# Substitutions in a minibinder against a Bacteroidota viral A-type inclusion protein

The target is a protein from Bacteroidota annotated as a viral A-type inclusion protein, and the sequence shown may be a single domain of it.

Target sequence: MKYLFFFLAASLLVLTACNNNDSKKDTASAETVLADSLNKQVDDVHIKGMAKMARLSKMQQRTQQLLDSLGKLPAKARQAATPVKEELEGLLKELNYADFAMDKWMTEFYVDHKDTLKDNLSARIEYLRSQQTVAGKVTDAILGSLQKGDSLLQRIR

Starting minibinder, 66 residues: ERSERLEELEEALENAEEKQEFLKAAEEMYEASGKSPKKKRRLRKAAKFYNDFIKIVEERLEEARE

This is the structural model for those sequences.
């Protein structure tokens, strides 16, 4: 762990803009500004995903409606629809995962880590960088599942 | 662009508020049944963080409307 502390310190020095006759207040202000900016970037990625949640819910409902309709077909037609049923079941699983991933990530980010790193600003900066990636994957799962749903629904028309 | 950002923020706010209302209703359902106190506490916790997120989105809407 000793080398991790040295790497973090080196990263902060790069971020301080250097020349230094700046006081420790200027260095601390730069880290606070960076942490605030990173937190806003994480919030913005999250907002992008949240903006699509009504569409996600409608796609979940539509996919379930189609599955229910296939289940009402006579046995011969129902058996012929098995490939489409399997695609719809796969889509519903992806939509449900994206929904779950959003809830799980929000709990972790806004509750579990609210105050965890308040006393270690450099560690909080690295955490926020990682969370931009994690939130991005959650948002990509939402957008990706919606794109797959749009494509599937066009094909079965 | 500004109108696309406003629409995104408004959609996010509506969806977050709907999610919060659902979580509060689910919490009330478990409270009334007396079942699953762990699920009730998780739902209350989730509703609280949606409240914090709603405040963030409302602030961003205020900024975008200036």
């Amino acid at each position: 762990m000793k080398y991790l502390f040295f790497f973090l310190a080196a990263s902060l020095l790069v971020l301080t803009a250097c020349n230094n006759n700046d006081s420790k207040k200027d260095t601390a202000s730069a880290e606070t500004v960076l942490a605030d900016s990173l937190n806003k970037q994480v919030d913005d990625v999250h907002i992008k995903g949240m903006a699509k949640m009504a569409r996600l819910s409608k796609m979940q409902q539509r996919t379930q409606q189609l599955l229910d309709s296939l289940g009402k077909l006579p046995a011969k037609a129902r058996q012929a629809a098995t490939p489409v049923k399997e695609e719809l079941e796969g889509l519903l699983k992806e939509l449900n995962y994206a929904d779950f991933a959003m809830d799980k990530w929000m709990t972790e980010f806004y509750v579990d880590h609210k105050d965890t790193l308040k006393d270690n600003l450099s560690a909080r900066i690295e955490y926020l960088r990682s969370q931009q990636t994690v939130a991005g994957k959650v948002t990509d799962a939402i957008l990706g599942s919606l794109q797959k749903g749009d494509s599937l629904l066009q094909r079965i028309r | 662009e500004r109108s696309e950002r406003l629409e995104e923020l408004e959609e996010a706010l509506e969806n977050a508020e709907e999610k919060q209302e659902f979580l509060k209703a689910a919490e009330e359902m478990y409270e009334a049944s007396g079942k699953s106190p762990k699920k009730k506490r998780r739902l209350r916790k989730a509703a609280k963080f949606y409240n914090d997120f709603i405040k963030i989105v409302e602030e961003r809407l205020e900024e975008a409307r200036e």

The site spans two helical stretches of the target, Lys40 to Ala54 and Asp103 to Asp112. Its nonpolar side chains, including Ile47, Met50, Met106 and Val111, lie among charged ones, mostly aspartates. The binder meets it with two helices of its own.

All structures and binding effects described here are predicted by computation, and none is measured in a laboratory. Each variant is compared with the template, the best design up to that point.

## p.Glu8Val, p.Ala12Ile and p.Ala16Gly

With these three substitutions in the first helix, predicted affinity falls sharply. In the template, Glu8 rests against target Lys48, Ala12 against Ile47, Met50 and Ala51, and Ala16 grazes Met50. The variant has no reliable placement. Glycine and β-branched residues both suit helices poorly, which may contribute.

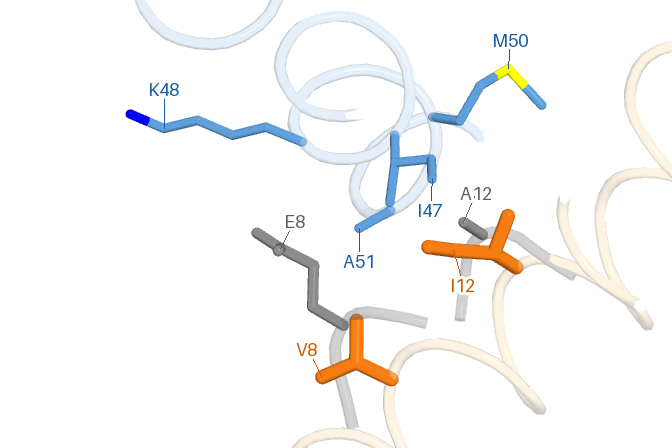
The p.Ala12Ile and p.Glu8Val substitutions near target Ile47, Lys48, Met50 and Ala51, with old side chains gray, new ones orange and target residues blue. These views use one predicted model apiece and draw its polar contacts as dashes; some don't hold up in repeat predictions, and the text doesn't count them.

## p.Leu9Ile, p.Asn15Arg and p.Ile56Lys

Predicted affinity falls with this combination. Binder Leu9 originally touches target Ile47, Asn15 hydrogen-bonds to the backbone of target Met50 and Ala51, and Ile56 lies against target Asp43 and Tyr110. Arginine may be too long to reproduce those hydrogen bonds, but the modelled complex is too uncertain to tell.

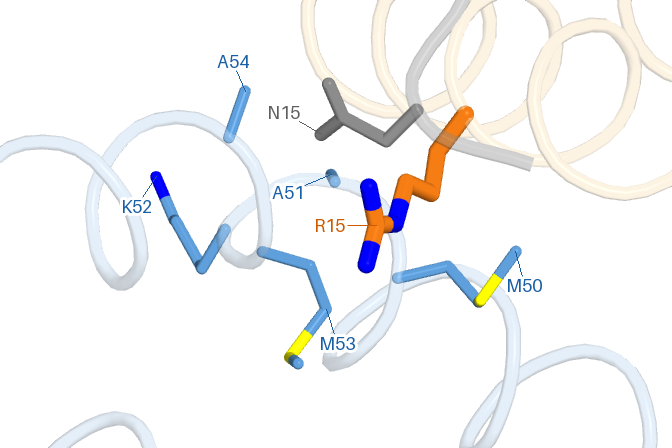
The p.Asn15Arg substitution beside target Met50, Ala51 and Ala54.

## p.Ala12Ile, p.Ala16Gly and p.Lys45His

This trio brings a large fall in predicted affinity, again without a dependable binding mode. Histidine, shorter and mostly neutral, is unlikely to keep the salt bridge from binder Lys45 to target Asp112. The Ile12 and Gly16 pair, shared with the first variant, is also suspect.

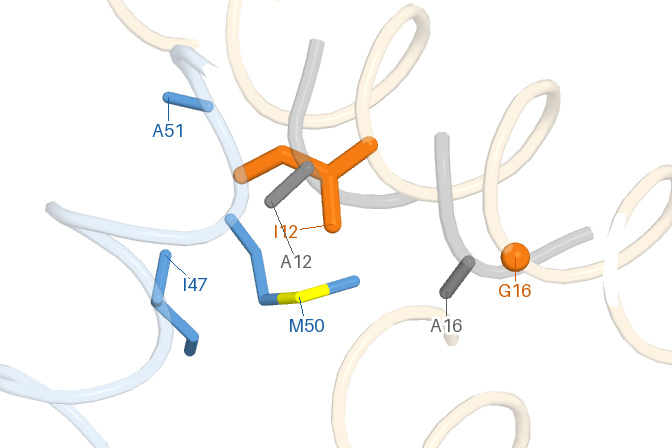
The p.Ala12Ile and p.Ala16Gly substitutions facing target Ile47, Met50 and Ala51.

## p.Ala12Leu, p.Phe49Leu and p.Arg60Gln

When these are combined, predicted affinity falls. On the second helix, the template's Phe49 covers target Met106, Thr107 and Val111, while Arg60 forms salt bridges with target Asp43 and Asp44. The variant gives up a ring and a charge while enlarging residue 12, and its uncertain placement leaves the cause open.

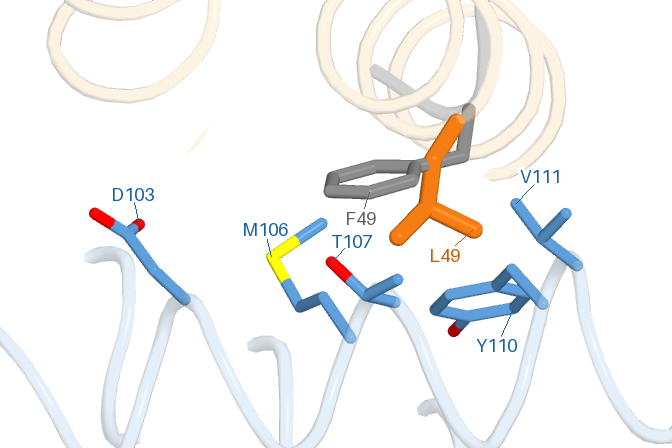
The p.Phe49Leu substitution, laid onto the template's pose, near target Met106, Thr107 and Val111.

## p.Glu11Thr and p.Asn15Glu

The pair lowers predicted affinity. Binder Glu11 normally touches target Ala51, next to the backbone hydrogen bonds of binder Asn15. A glutamate side chain cannot donate such bonds, a plausible cost, although no trustworthy complex emerges to confirm it.

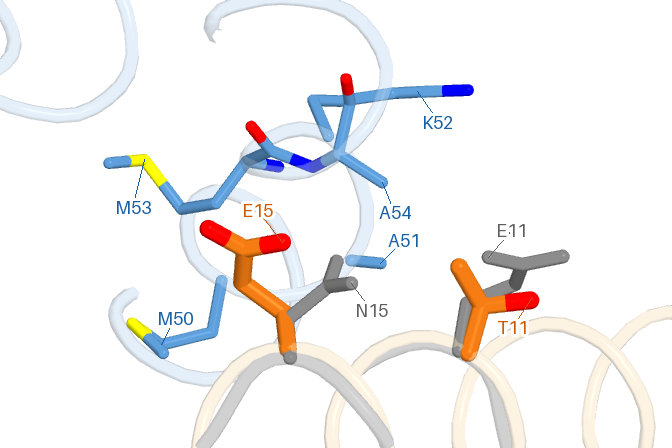
The p.Asn15Glu and p.Glu11Thr substitutions, laid onto the template's pose, near target Met50, Ala51 and Ala54.

## p.Glu8Met, p.Asn15Met and p.Phe53Glu

Here predicted affinity falls steeply. Binder Phe53 occupies the middle of the site, against target His46, Ile47, Met50, Met106 and Tyr110. Burying a carboxylate there should be expensive. The two methionines may also matter, and the variant's position on the target is unresolved.

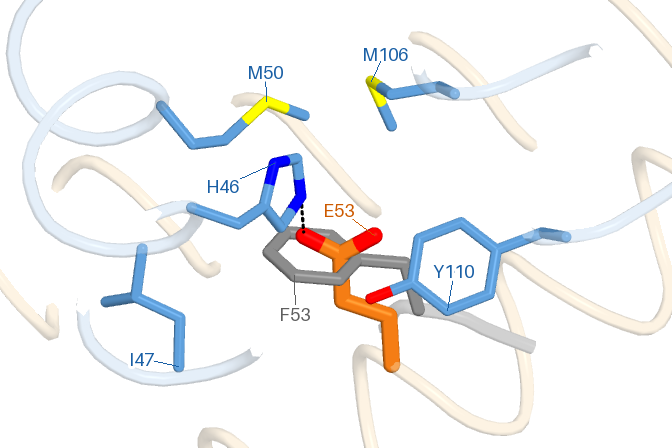
The p.Phe53Glu substitution among target His46, Ile47, Met50, Met106 and Tyr110.

## p.Glu11Lys, p.Phe49Tyr and p.Arg60Glu

Predicted affinity is about unchanged by these three, and the template stays. The binder shifts: Lys11 still touches target Ala51, and Tyr49 meets target Tyr110 and Val111. Glu60 loses the arginine's salt bridges and sits near the like-charged target Asp44. Binder Arg5 now pairs with that aspartate, perhaps compensating.

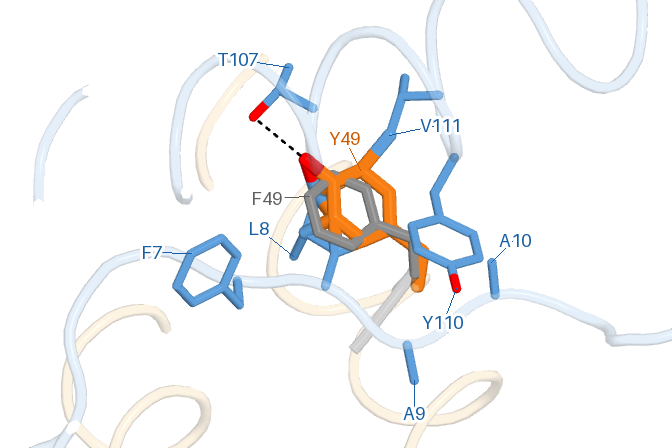
The p.Phe49Tyr substitution near target Thr107, Tyr110 and Val111, with the old binder laid onto the new pose.

## p.Glu1Ser

On its own, p.Glu1Ser leaves predicted affinity essentially level. Neither side chain makes lasting contact with the target from this terminal loop, and the template is unchanged.

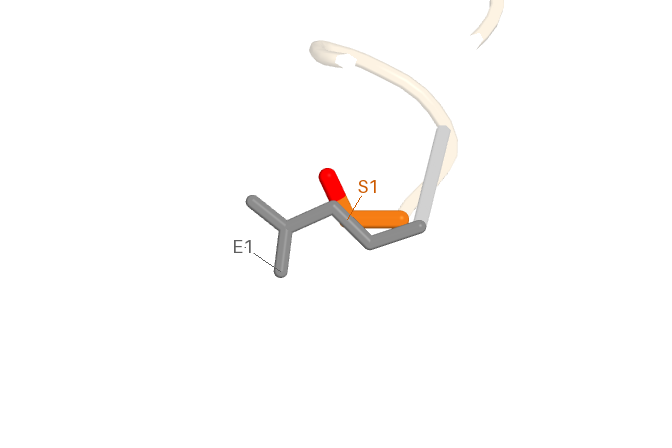
The p.Glu1Ser substitution, with the old binder laid onto the new pose and no target residue close enough to draw.

## p.Lys45Arg, p.Ala46Leu and p.Asp52Val

With this set, predicted affinity rises greatly, and the variant becomes the template. Binder positions 46 and 52 previously make no steady contact; now Leu46 reaches target Asp103 and Val52 lies against target Tyr110. Arg45 only brushes target Val111 and lacks the lysine's salt bridge. Wider nonpolar coverage and one less negative charge near an acidic surface are plausible reasons, though the contributions cannot be separated.

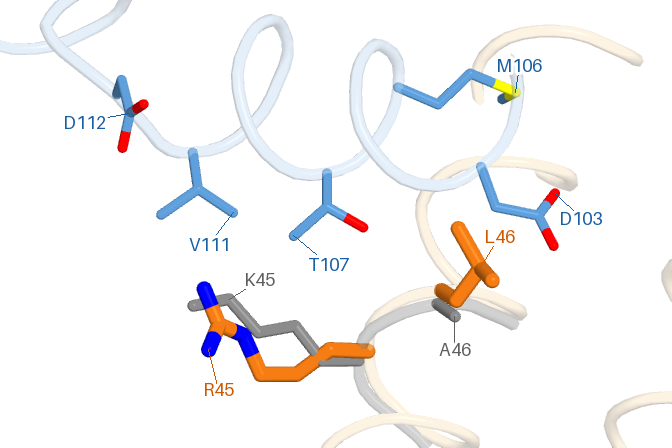
The p.Lys45Arg and p.Ala46Leu substitutions near target Asp103, Thr107, Val111 and Asp112.

## p.Glu8Ala, p.Ala12Met and p.Arg45Gln

A steep fall in predicted affinity follows these substitutions. They shorten binder Glu8, which now touches target Ile47, lengthen residue 12 beside target Met50, and remove a positive charge from the second helix. With no credible placement, contacts cannot identify the cause.

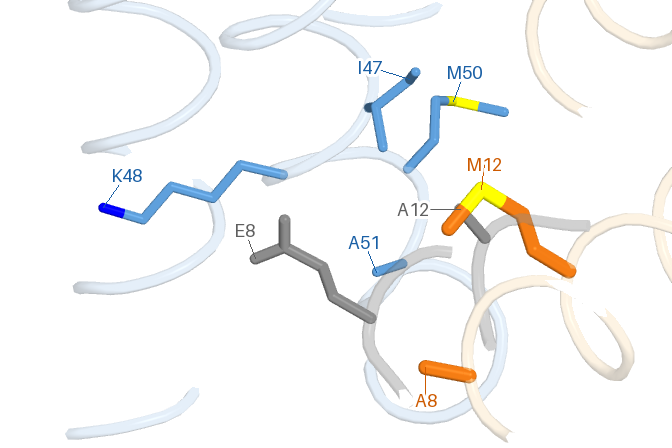
The p.Ala12Met and p.Glu8Ala substitutions near target Ile47, Lys48, Met50 and Ala51.

## p.Phe53Leu and p.Val57Met

Predicted affinity falls heavily for this pair, and the binding mode becomes uncertain. Both binder positions contact target Ile47 in the template, and Phe53 also meets His46 and Met50. Although the replacements are hydrophobic, leucine may underfill the ring's space, or methionine may crowd it.

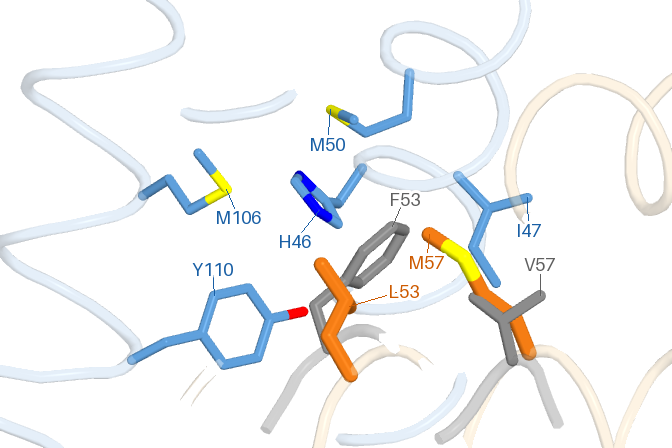
The p.Phe53Leu and p.Val57Met substitutions near target His46, Ile47 and Met50.

## p.Lys19Asn

The single substitution p.Lys19Asn makes predicted affinity fall sharply. Binder Lys19 forms salt bridges with target Asp99 and Asp103, whereas the short, neutral asparagine holds neither. The first helix also loses contacts with target Ile47 and a hydrogen bond to Ala51. New salt bridges from binder Arg42 and Arg45 evidently do not compensate, suggesting that the lysine helps seat this helix.

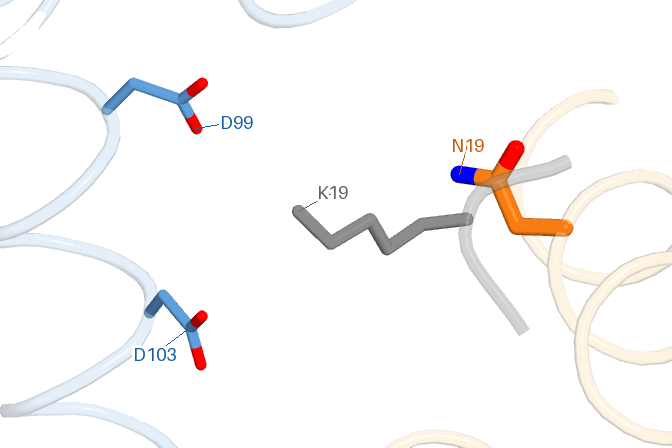
The p.Lys19Asn substitution opposite target Asp99 and Asp103.

## p.Glu1Ser and p.Ala12Leu

Together these raise predicted affinity, and both pass into the template. Since Ser1 was neutral alone, Leu12 is the likelier cause. It concentrates on target Met50, where alanine also touched Ile47 and Ala51. The first helix sheds some other contacts, while binder Arg45 pairs with target Asp112 and binder Lys48 reaches target Val111. The benefit may thus come from reseating the binder. Leu12 appeared earlier in a variant of lower predicted affinity, so context matters.

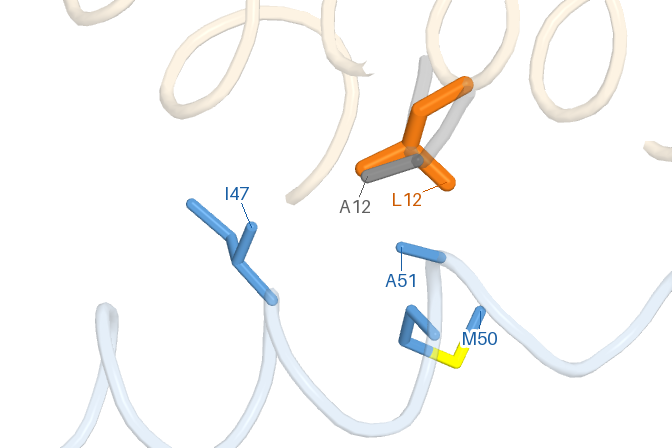
The p.Ala12Leu substitution facing target Ile47, Met50 and Ala51.

## p.Leu12Phe, p.Leu46Glu and p.Glu63Gln

This combination leaves predicted affinity about the same and is not carried forward. The binder moves, and Phe12 spreads over target Ile47, Met50 and Ala51. Glu46 touches target Met106 but approaches the like-charged Asp103, and Gln63 loses the glutamate's salt bridge to target Lys40. Added packing may offset poorer electrostatics.

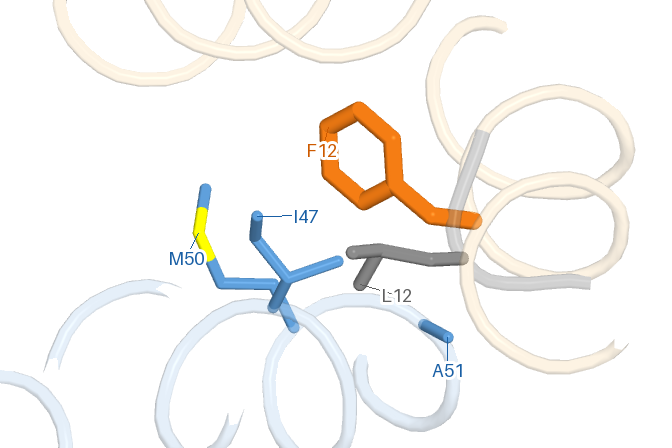
The p.Leu12Phe substitution near target Ile47, Met50 and Ala51, with the old binder laid onto the new pose.

## p.Phe49Ala

Predicted affinity rises with p.Phe49Ala, giving a new template. The ring contacts target His46, Met50, Met106 and Tyr110, and alanine keeps only Met106. However, binder Arg45 gains contact with target Thr107, and binder Leu46 with target Asp103 and Met106. A small residue here probably lets its neighbors settle more closely.

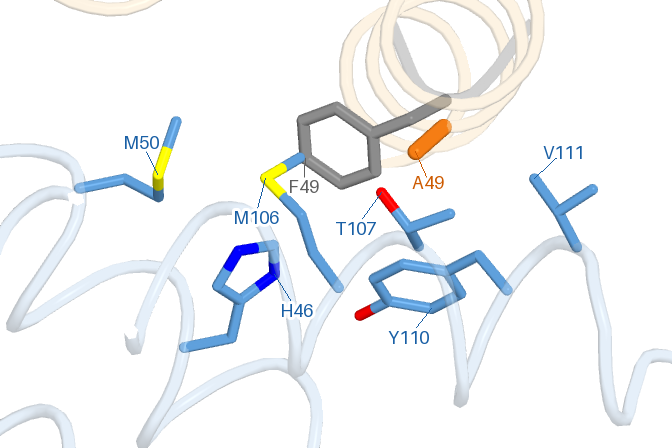
The p.Phe49Ala substitution near target His46, Met50, Met106 and Tyr110.

## p.Asn15Gln

Lengthening the amide through p.Asn15Gln has no appreciable effect on predicted affinity. By now binder Asn15 merely skims target Ala54. Glutamine rests on it more fully, apparently to little benefit, and the template keeps asparagine.

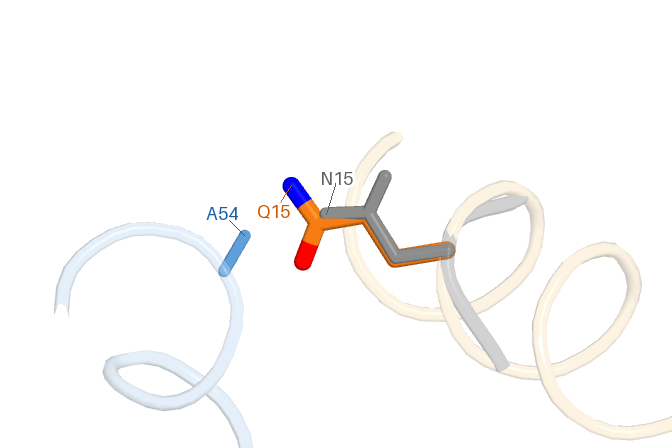
The p.Asn15Gln substitution beside target Ala54.

## p.Leu46Tyr and p.Val52Leu

With both side chains enlarged, predicted affinity falls. Binder Tyr46 keeps target Asp103 but trades Met106 for Thr107, while Leu52 stays on target Tyr110. Binder Lys19 and Tyr50 gain polar contacts with target Asp103, so the contacts do not readily explain the loss. The added bulk may fit less well.

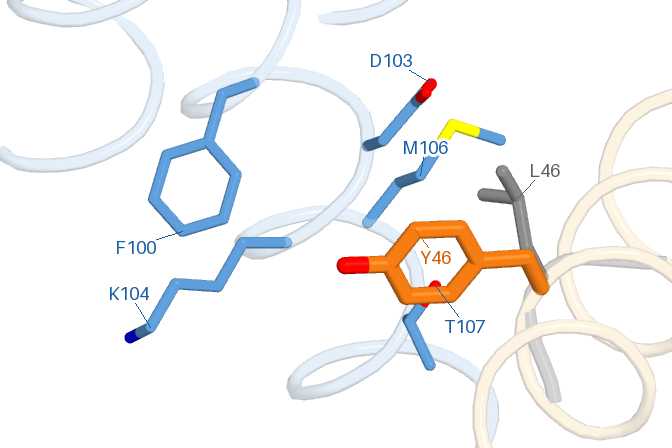
The p.Leu46Tyr substitution near target Asp103, Met106 and Thr107.

## p.Leu46Phe, p.Phe53Ile and p.Arg60Leu

These substitutions produce a large fall in predicted affinity. Binder Phe46 leaves target Met106 for a patch including Phe100, Lys104 and Thr107. Ile53 gains target Tyr110 but loses Ile47 and Met50, and Leu60 forfeits the salt bridge to target Asp44. Thinner central packing may be responsible, consistent with the other Phe53 replacements.

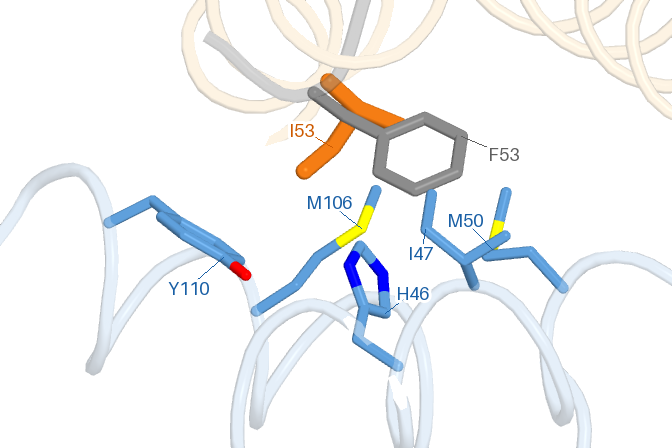
The p.Phe53Ile substitution among target His46, Ile47, Met50, Met106 and Tyr110.

## p.Leu9Val and p.Ala49Tyr

For this pair, predicted affinity falls. Binder Val9 loses the leucine's faint contact with target Ile47. Tyr49 hydrogen-bonds to target His46 and touches Met106 and Tyr110, but binder Leu46 comes away from target Asp103 and Met106. This mirrors p.Phe49Ala and suggests that a ring here displaces its neighbor, although tyrosine was tolerated in place of phenylalanine earlier.

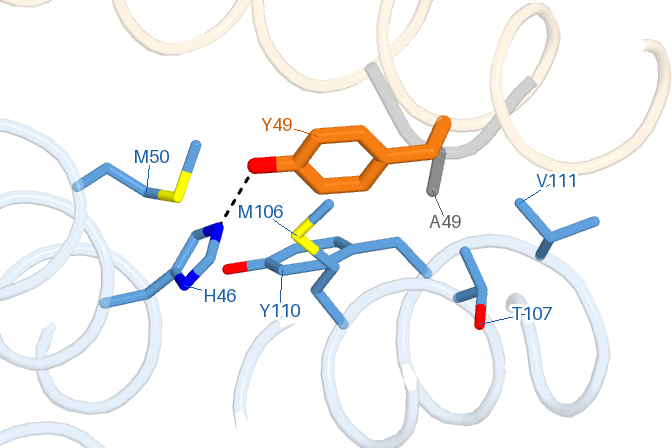
The p.Ala49Tyr substitution near target His46, Met106 and Tyr110.

## What the target wants from a binder

The best design carries p.Glu1Ser, p.Ala12Leu, p.Lys45Arg, p.Ala46Leu, p.Phe49Ala and p.Asp52Val. Its predicted affinity is far above that of the start, and its interface is modelled with confidence.

Final sequence: SRSERLEELEELLENAEEKQEFLKAAEEMYEASGKSPKKKRRLRRLAKAYNVFIKIVEERLEEARE

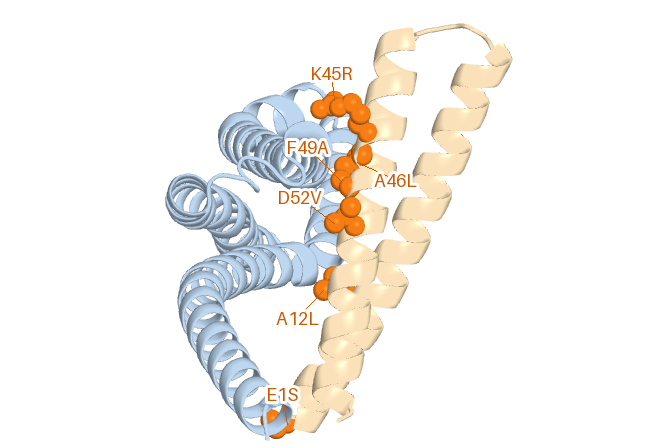
The final complex, with the target pale blue, the binder pale orange and side chains that differ from the start as orange spheres.

The predictions favor a nonpolar face carried mainly by the binder's second helix. At its center, Phe53 meets target His46, Ile47, Met50 and Met106, with binder Tyr50 also covering both methionines. Medium aliphatic side chains surround it: Leu12 on target Met50, Leu46 on target Asp103 and Met106, and Val52 and Ile56 on target Tyr110. In this setting, position 49 is best kept small.

Complementary charges are favored at the edges, where binder Arg45, Arg60 and Glu63 pair with target Asp112, Asp44 and Lys40, respectively, although variants changing the last two can break even. Binder Lys19 is worth keeping, given the cost of replacing it, even though its salt bridges are absent from the final model.

The predictions argue against replacing Phe53, putting rings at 46 or back at 49, and pairing Ile12 with Gly16. Most of these cautions rest on combined substitutions and remain inferences.